# Swapping antibody residues against a GroES-like domain protein

The target is an alcohol dehydrogenase GroES-like domain-containing protein from Mycolicibacterium.

Target sequence: MSEVKPTLPAQLCAGDRIHLAPLTRYALTETTREQRVAACEGPVEVIGHDRDGSRIVLRTAVFDVAVPSTVEVGRVIG

Starting antibody Fv, numbered sequentially along each chain: VH: EVQLLESGGGLVQPGGSLRLSCAASGFTFSEYNMNWVRQAPGKGLEWVSSIEPYRGSAYYADSLKGRFTISRDNSKNTLYLQMNSLRAEDTAVYYCARQENDRFAIWGQGTLVTVSS VL: QSVLTQPPSASGTPGQRVTISCTGTSSNIGRRQLFSWYQQLPGTAPKLLIYGNNKRPSGVPNRFSGSKSGTSASLAISGLRSEDFADYYCGTRLRGSNTYVFGGGTRLEIK

Backbone model:
Amino acid sequence: MSEVKPTLPAQLCAGDRIHLAPLTRYALTETTREQRVAACEGPVEVIGHDRDGSRIVLRTAVFDVAVPSTVEVGRVIG
Amino acid sequence: EVQLLESGGGLVQPGGSLRLSCAASGFTFSEYNMNWVRQAPGKGLEWVSSIEPYRGSAYYADSLKGRFTISRDNSKNTLYLQMNSLRAEDTAVYYCARQENDRFAIWGQGTLVTVSS
Amino acid sequence: QSVLTQPPSASGTPGQRVTISCTGTSSNIGRRQLFSWYQQLPGTAPKLLIYGNNKRPSGVPNRFSGSKSGTSASLAISGLRSEDFADYYCGTRLRGSNTYVFGGGTRLEIK
């Protein structure tokens, strides 16, 4: 059974799975409809992260986001 | 002021080992992806390795797999590169670089590694 | 074979505009990849010149500009000056990975 753990973006690593759809407003580039649909279909894999000032860039399999460092991300465990 | 200072370069024989250090100051070292980039004499820049700040995932250029190990000690604000089984083609200036998203905004002055018989 | 191809040299005269290309392949470079450019003056460490395809860090003159088309990038330098004699490198993250690549570099000569 999957569990969702609120996780700060700087603590995410490659291979983690997250709920990406709630983070769409932080997208680095304009998202396509296909990308937005994919983000809603289930957990999305994190490819990596990079700090950019007060934000953490999360690179994902679907689209990249720059999340404020204090905004918790839904990390899927299990 | 943000600074990176490499050390540990020198002359080493083929097959030998060397450990490079990069002392960081002026920023929260533990929050940044850190990188090594090298440049052989008269040649271009070659990315070597990077390491993530928290769970320490490391990535390497394909040509260097198995011989080099990047590591970091966040309590000492120091990045390391352990180089084993050194070859003549590893002769280069090795730069430490702080990554910001898609770019290397901060570079050290470099440390020279010479691999020669 | 380099993933990012740059001409090995370029030249111009003082006051002219020069463009340096950086050609990527679609198999290695994603359409959303962000390119950076680095200037390396003789005997010095590289310095970030352009990031995010077209953004300049503080302290870089506006005569340096960058652009991107598909999987390729371009650095333009207007109003060439003798101090622009340097090597210029493009760089980007490889598609779908956490690894990075540089172009082979372009030596810019001011004649």

Every structure and binding outcome here is computed rather than measured.

## Heavy-chain Tyr32 to Trp, Arg55 to Leu and Arg103 to Phe

Tyr32 (CDR-H1) rests against target Arg51. Arg55 (CDR-H2) meets target Cys13 and Asp16, near Arg75, while Arg103 (CDR-H3) pairs with target Asp52. How do more hydrophobic replacements fare?

Prediction: The modelled interaction gets much weaker, with no reliable pose. Losing the salt bridges to both aspartates may contribute. The starting antibody remains the working design.

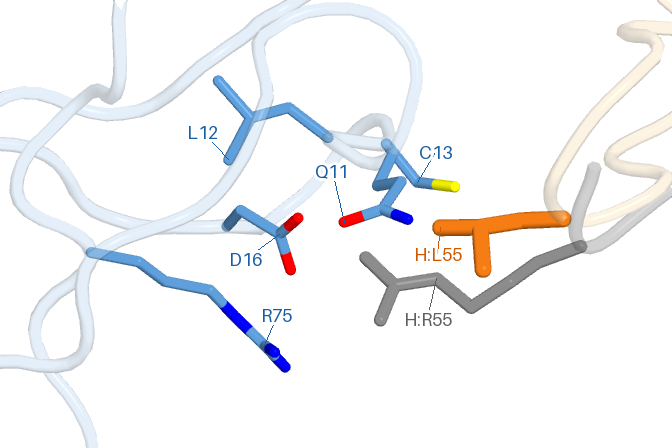
Heavy-chain Arg55 to Leu is overlaid on the earlier pose, old side chain gray and new orange, with target residues including Cys13 and Asp16 blue. Only one of the repeated predictions is pictured each time, with dashes for its possible hydrogen bonds; only those that persist from model to model count as bonds in the text.

## Heavy-chain Asp102 to Ser; light-chain Pro57 to Ala

Neither Asp102 (CDR-H3) nor Pro57 (CDR-L2) touches the target consistently. Can swapping them matter?

Prediction: This variant outperforms in silico and becomes the working design. The Ser102 backbone hydrogen-bonds to target Asp50, which loses its salt bridge with light-chain Arg93. Removing negative charge near this acidic strand plausibly helps, though neither swap is tested alone.

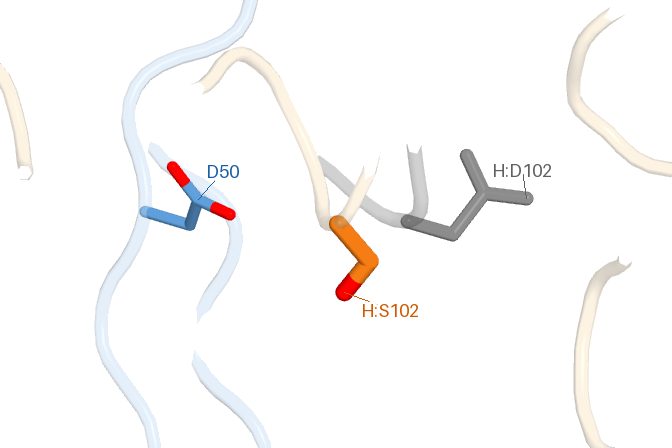
Heavy-chain Asp102 to Ser appears with target Asp50.

## Heavy-chain Tyr32 to Gly and Glu100 to Lys

Tyr32 leans on target Arg51, and Glu100 (CDR-H3) lies near the similarly charged target Asp52. What follows from removing the ring and reversing the charge?

Prediction: The pair is predicted to destabilize the complex greatly and is dropped. No clear pose emerges; lost ring packing may outweigh any relief from repulsion.

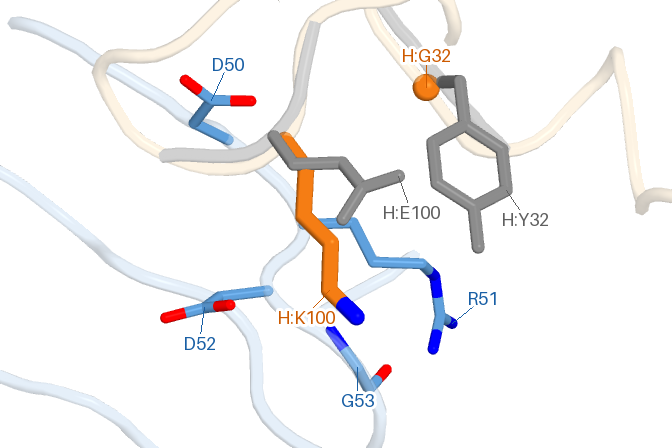
Heavy-chain Tyr32 to Gly and Glu100 to Lys are overlaid on the earlier pose by target Arg51 and Asp52.

## Heavy-chain Ser57 to Asp and Gln99 to Glu; light-chain Arg32 to Ser

Ser57 (CDR-H2) has no steady contact, Gln99 (CDR-H3) hydrogen-bonds to target Asp50, and Arg32 (CDR-L1) grazes target Thr29. What does a more negative surface do?

Prediction: The modelled interaction gets stronger, and all three swaps are kept. The pose shifts, and Glu99 forms a salt bridge with target Arg59, perhaps outweighing repulsion from Asp50. Asp57 and Ser32 touch the target only lightly. Heavy-chain Glu52 gains a hydrogen bond to the target His49 backbone, while heavy-chain Arg55 loses its salt bridge.

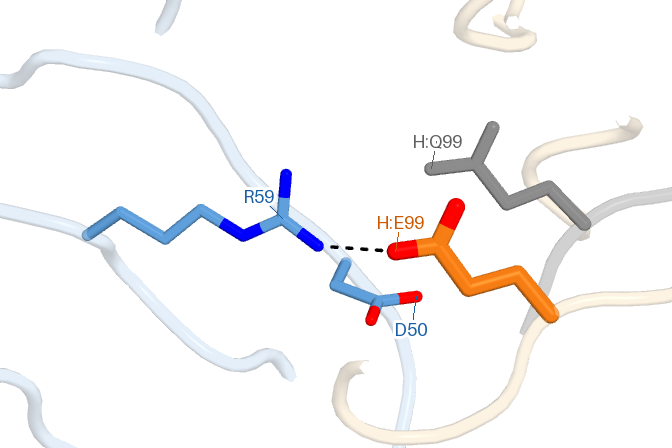
Heavy-chain Gln99 to Glu appears with target Asp50 and Arg59.

## Heavy-chain Tyr59 to Asp and Asn101 to Ser; light-chain Leu34 to Asn and Gly96 to Asn

Asn101 (CDR-H3) hydrogen-bonds along target Asp50, Arg51 and Asp52 and touches Val57. Leu34 (CDR-L1) meets target Thr29, while Tyr59 (CDR-H2) and Gly96 (CDR-L3) brush target Ile47. How do small polar replacements compare?

Prediction: They underperform badly in silico and are discarded. The pose is uncertain, but serine may be too short for asparagine's side-chain contacts.

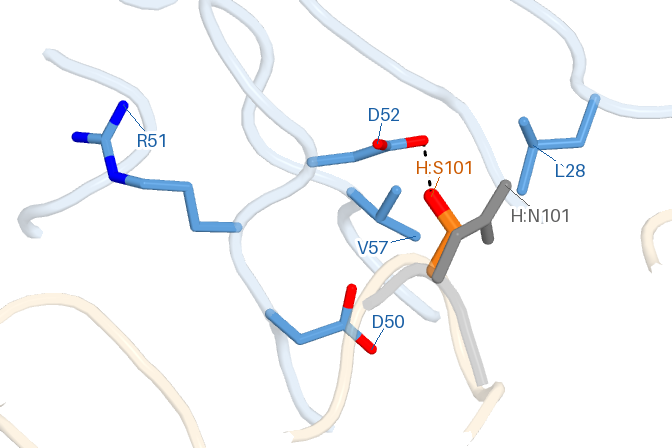
Heavy-chain Asn101 to Ser appears with target Asp50, Arg51, Asp52 and Val57.

## Heavy-chain Glu99 to Arg and Ser102 to Thr

Both CDR-H3 residues contact target Asp50 and Arg59. What happens with a reversed charge and an extra methyl group?

Prediction: The computed complex is strongly destabilized, without a dependable pose, so neither swap stays. Arginine could attract target Asp50, but probably repels Arg59, and threonine may crowd the loop.

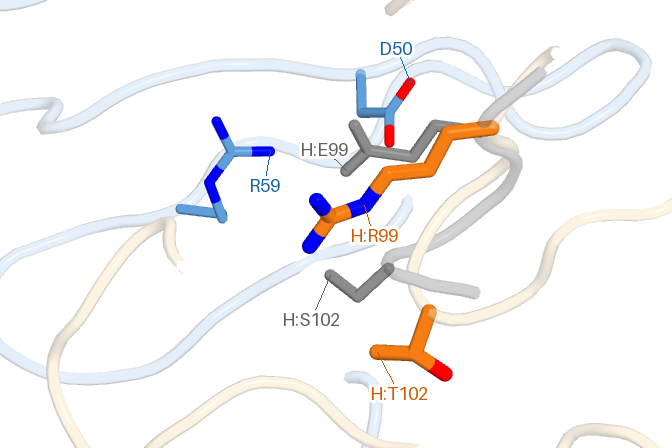
Heavy-chain Glu99 to Arg and Ser102 to Thr appear with target Asp50 and Arg59.

## Heavy-chain Glu99 to Gln; light-chain Arg95 to Lys

Glu99 pairs with target Arg59, whereas Arg95 (CDR-L3) has no regular partner. What comes of these conservative swaps?

Prediction: The variant underperforms in silico and is set aside. Gln99 regains its hydrogen bond to target Asp50, but the salt bridge disappears, as do hydrogen bonds from heavy-chain Glu52 and Ser102. Since Lys95 also makes no steady contact, position 99 is the likelier cause.

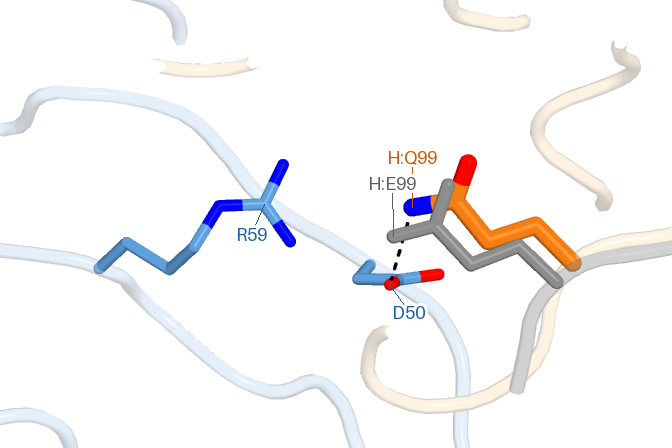
Heavy-chain Glu99 to Gln appears with target Asp50 and Arg59.

## Heavy-chain Tyr32 to Thr, Tyr54 to Asp and Ser102 to Asn

Tyr32 contacts target Arg51, Tyr54 (CDR-H2) skims target Ala10 and His49, and Ser102 bonds to target Asp50 and Arg59. What if both rings go and the serine grows?

Prediction: This combination is predicted to be very harmful and is not kept. No pose is trustworthy; lost packing or crowding at 102 could be responsible.

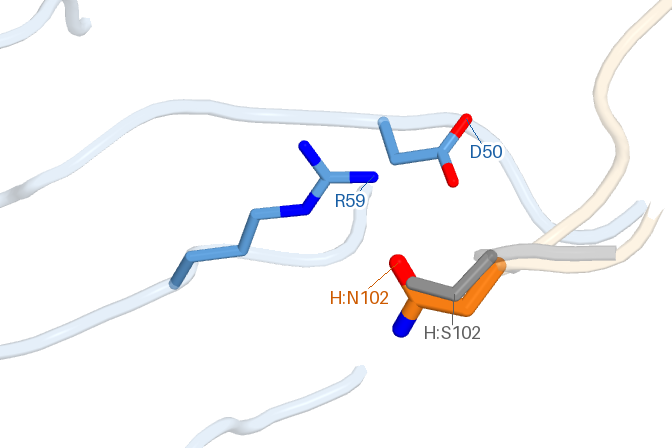
Heavy-chain Ser102 to Asn is overlaid on the earlier pose by target Asp50 and Arg59.

## Heavy-chain Tyr32 to Phe, Tyr54 to His and Arg55 to Tyr; light-chain Tyr100 to Thr

Tyr32 and Tyr54 border target Arg51 and His49, respectively. Arg55 hydrogen-bonds to the target Ala14 backbone, and Tyr100 (CDR-L3) to target Arg59. How does redistributing aromatic rings play out?

Prediction: A far weaker modelled interaction leaves the working design unchanged. The pose is unresolved, possibly because those hydrogen bonds are lost.

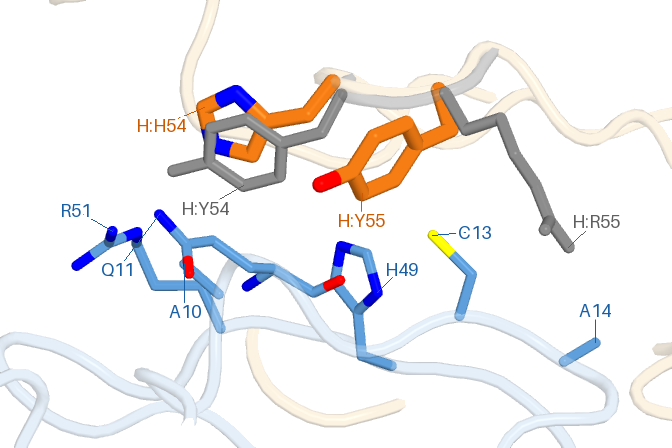
Heavy-chain Tyr54 to His and Arg55 to Tyr are overlaid on the earlier pose by target Ala14 and His49.

## Light-chain Ser32 to Asp and Asn98 to Pro

Ser32 grazes target Thr29 and Gln35. Asn98 (CDR-L3) hydrogen-bonds to target Arg59 and the Ile47 backbone. What do an acid and a proline offer?

Prediction: The swaps are predicted to be harmful and are dropped. Asp32 keeps the same faint contacts, but Pro98 loses touch with the target, suggesting that the missing amide matters more.

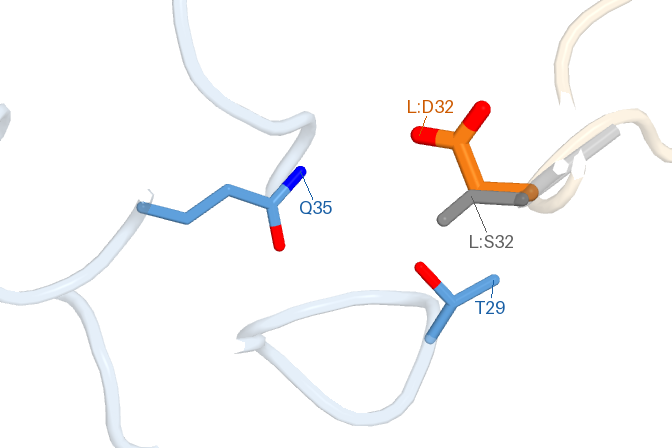
Light-chain Ser32 to Asp appears with target Thr29 and Gln35.

## Heavy-chain Glu52 to Thr and Arg55 to Tyr; light-chain Ser97 to Lys

In CDR-H2, Glu52 and Arg55 bond to the target backbone at His49 and Ala14, respectively. Ser97 (CDR-L3) brushes target Ile47. How does the complex respond?

Prediction: It is greatly destabilized in the model, with no settled pose, and the variant is rejected. Threonine and tyrosine may lack the geometry for those backbone bonds.

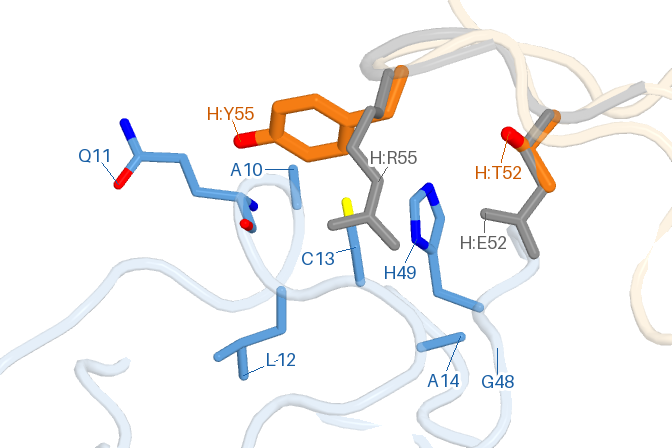
Heavy-chain Glu52 to Thr and Arg55 to Tyr are overlaid on the earlier pose by target Ala14 and His49.

## Heavy-chain Tyr32 to Gly; light-chain Ser32 to Ala and Leu34 to Ile

Tyr32 lies against target Arg51 and Leu34 against target Thr29, while Ser32 just reaches target Thr29 and Gln35. What does trimming and reshaping them do?

Prediction: The modelled interaction gets much weaker, so nothing carries forward. Ala32 and Ile34 still reach target Thr29, but Gly32 has no steady contact, and light-chain Asn98 loses its bond to target Ile47. The missing ring is the leading suspect.

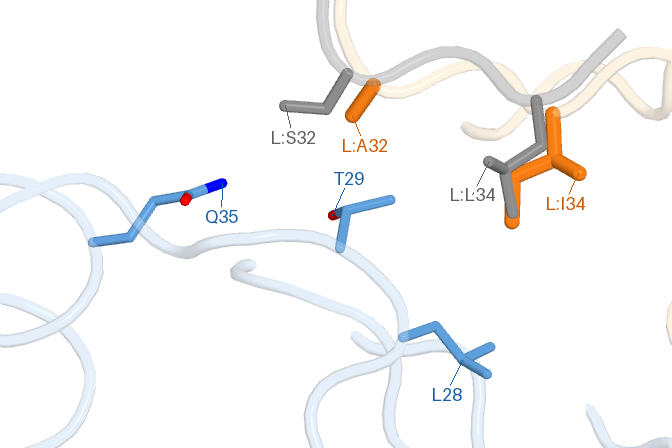
Light-chain Ser32 to Ala and Leu34 to Ile appear with target Thr29 and Gln35.

## Heavy-chain Glu31 to Trp, Glu52 to Val and Tyr54 to Leu

Glu31 (CDR-H1) contacts target Arg51, Glu52 bonds to target His49, and Tyr54 skims that histidine. How does this patch receive hydrophobic side chains?

Prediction: The variant underperforms severely in silico and is discarded. No convincing pose forms, perhaps partly because valine cannot supply a side-chain hydrogen bond.

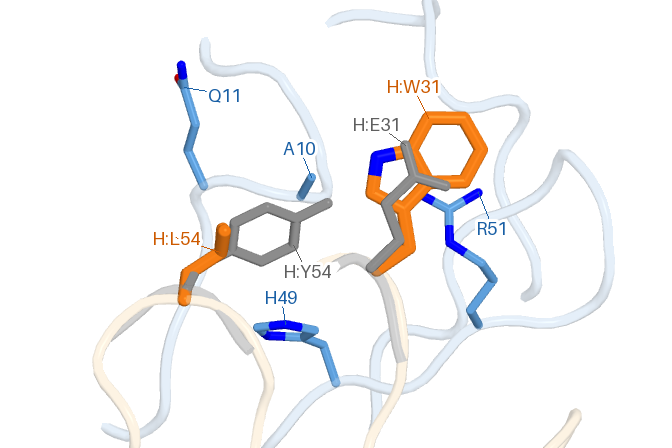
Heavy-chain Glu31 to Trp and Tyr54 to Leu are overlaid on the earlier pose by target His49 and Arg51.

## Heavy-chain Pro53 to Ile, Tyr54 to Met and Ser102 to Gln; light-chain Ser97 to Thr

Pro53 (CDR-H2) and Tyr54 lightly touch target His49, Ser97 grazes target Ile47, and Ser102 bonds to target Asp50 and Arg59. What is the net effect of replacing them?

Prediction: The swaps are predicted to destabilize the complex and are not retained. Met54 settles against target Ala10, but Ile53 loses contact. Gln102 keeps the backbone bond to target Asp50 without bonding to Arg59. These losses may outweigh the new packing.

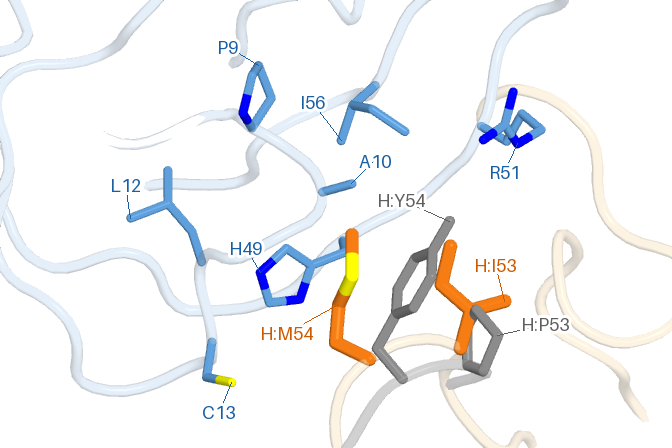
Heavy-chain Pro53 to Ile and Tyr54 to Met appear with target Ala10 and His49.

## Light-chain Arg31 to His, Gln33 to Ser, Phe35 to Val and Thr99 to Lys

Neither the three CDR-L1 residues nor Thr99 (CDR-L3) contacts the target steadily. Does changing them make a difference?

Prediction: The set is predicted to be helpful and joins the working design. His31 hydrogen-bonds to the target Glu30 backbone and rests on target Thr32, while light-chain Leu34 loses its packing with target Thr29. Histidine's hold on this loop may explain the gain, although the other swaps could act indirectly.

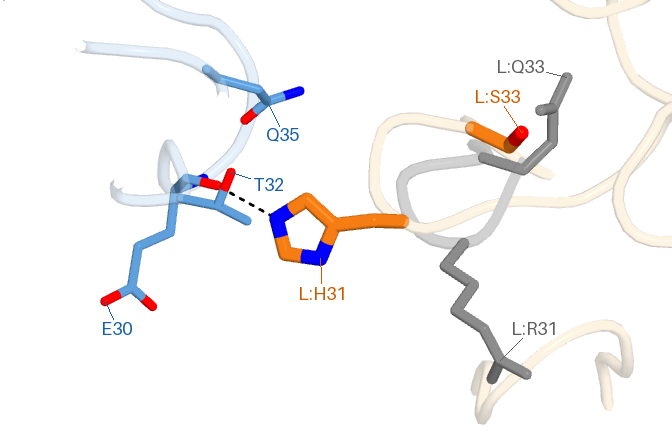
Light-chain Arg31 to His and Gln33 to Ser appear with target Glu30, Thr32 and Gln35.

## Light-chain Arg93 to Met and Asn98 to Ile

Arg93 (CDR-L3) forms a salt bridge with target Asp64 but lies against the positive target Arg59. Asn98 bonds to target Ile47 and Arg59. What happens when both become nonpolar?

Prediction: The modelled interaction weakens sharply, with no reliable pose, and the working design stands. The lost polar contacts probably cost more than removing the repulsion gains.

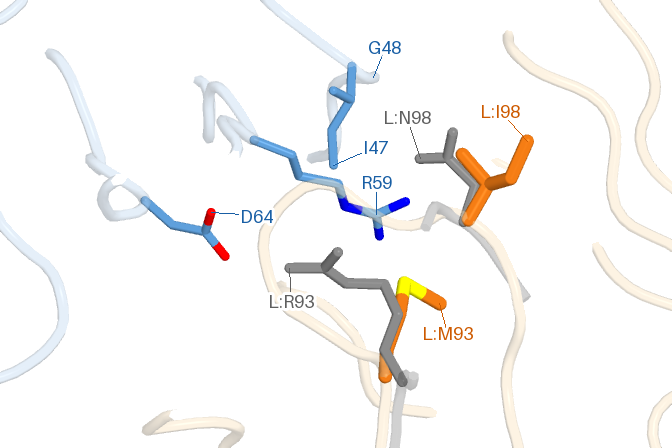
Light-chain Arg93 to Met and Asn98 to Ile are overlaid on the earlier pose by target Ile47, Arg59 and Asp64.

## The resulting design

The best design far outperforms the start in silico. It carries heavy-chain Asp57, Glu99 and Ser102, with light-chain His31, Ser32, Ser33, Val35, Ala57 and Lys99.

Final sequence: VH: EVQLLESGGGLVQPGGSLRLSCAASGFTFSEYNMNWVRQAPGKGLEWVSSIEPYRGDAYYADSLKGRFTISRDNSKNTLYLQMNSLRAEDTAVYYCAREENSRFAIWGQGTLVTVSS VL: QSVLTQPPSASGTPGQRVTISCTGTSSNIGHSSLVSWYQQLPGTAPKLLIYGNNKRASGVPNRFSGSKSGTSASLAISGLRSEDFADYYCGTRLRGSNKYVFGGGTRLEIK

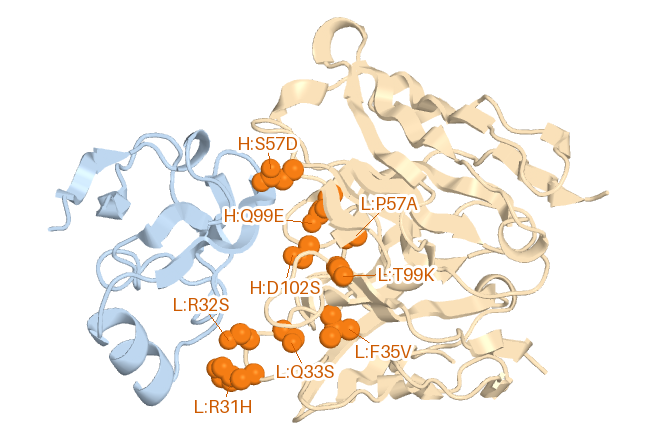
The final complex shows the target pale blue, the binder pale orange and side chains changed from the start as orange spheres.

## What this target wants

The predictions favor a largely polar grip on the target strand from Ile47 to Asp52. On the heavy-chain side, that means hydrogen bonds from Asn33, Glu52 and Asn101, a small neutral Ser102, and a positive Arg103 opposite target Asp52. Heavy-chain Glu31 and Tyr32 supply packing against target Arg51, while heavy-chain Arg55 reaches the target loop at Cys13 and Ala14.

Around target Arg59, they favor an acidic heavy-chain Glu99 and hydrogen-bonding light-chain Asn98 and Tyr100. Light-chain Arg93 pairs with target Asp64, and light-chain His31 extends the interface to target Glu30 and Thr32.

The predictions disfavor replacing heavy-chain Tyr32, enlarging heavy-chain Ser102, removing the negative charge at heavy-chain position 99, or trading polar contacts for hydrophobic bulk. Because every variant combines swaps, each single-position preference remains an inference.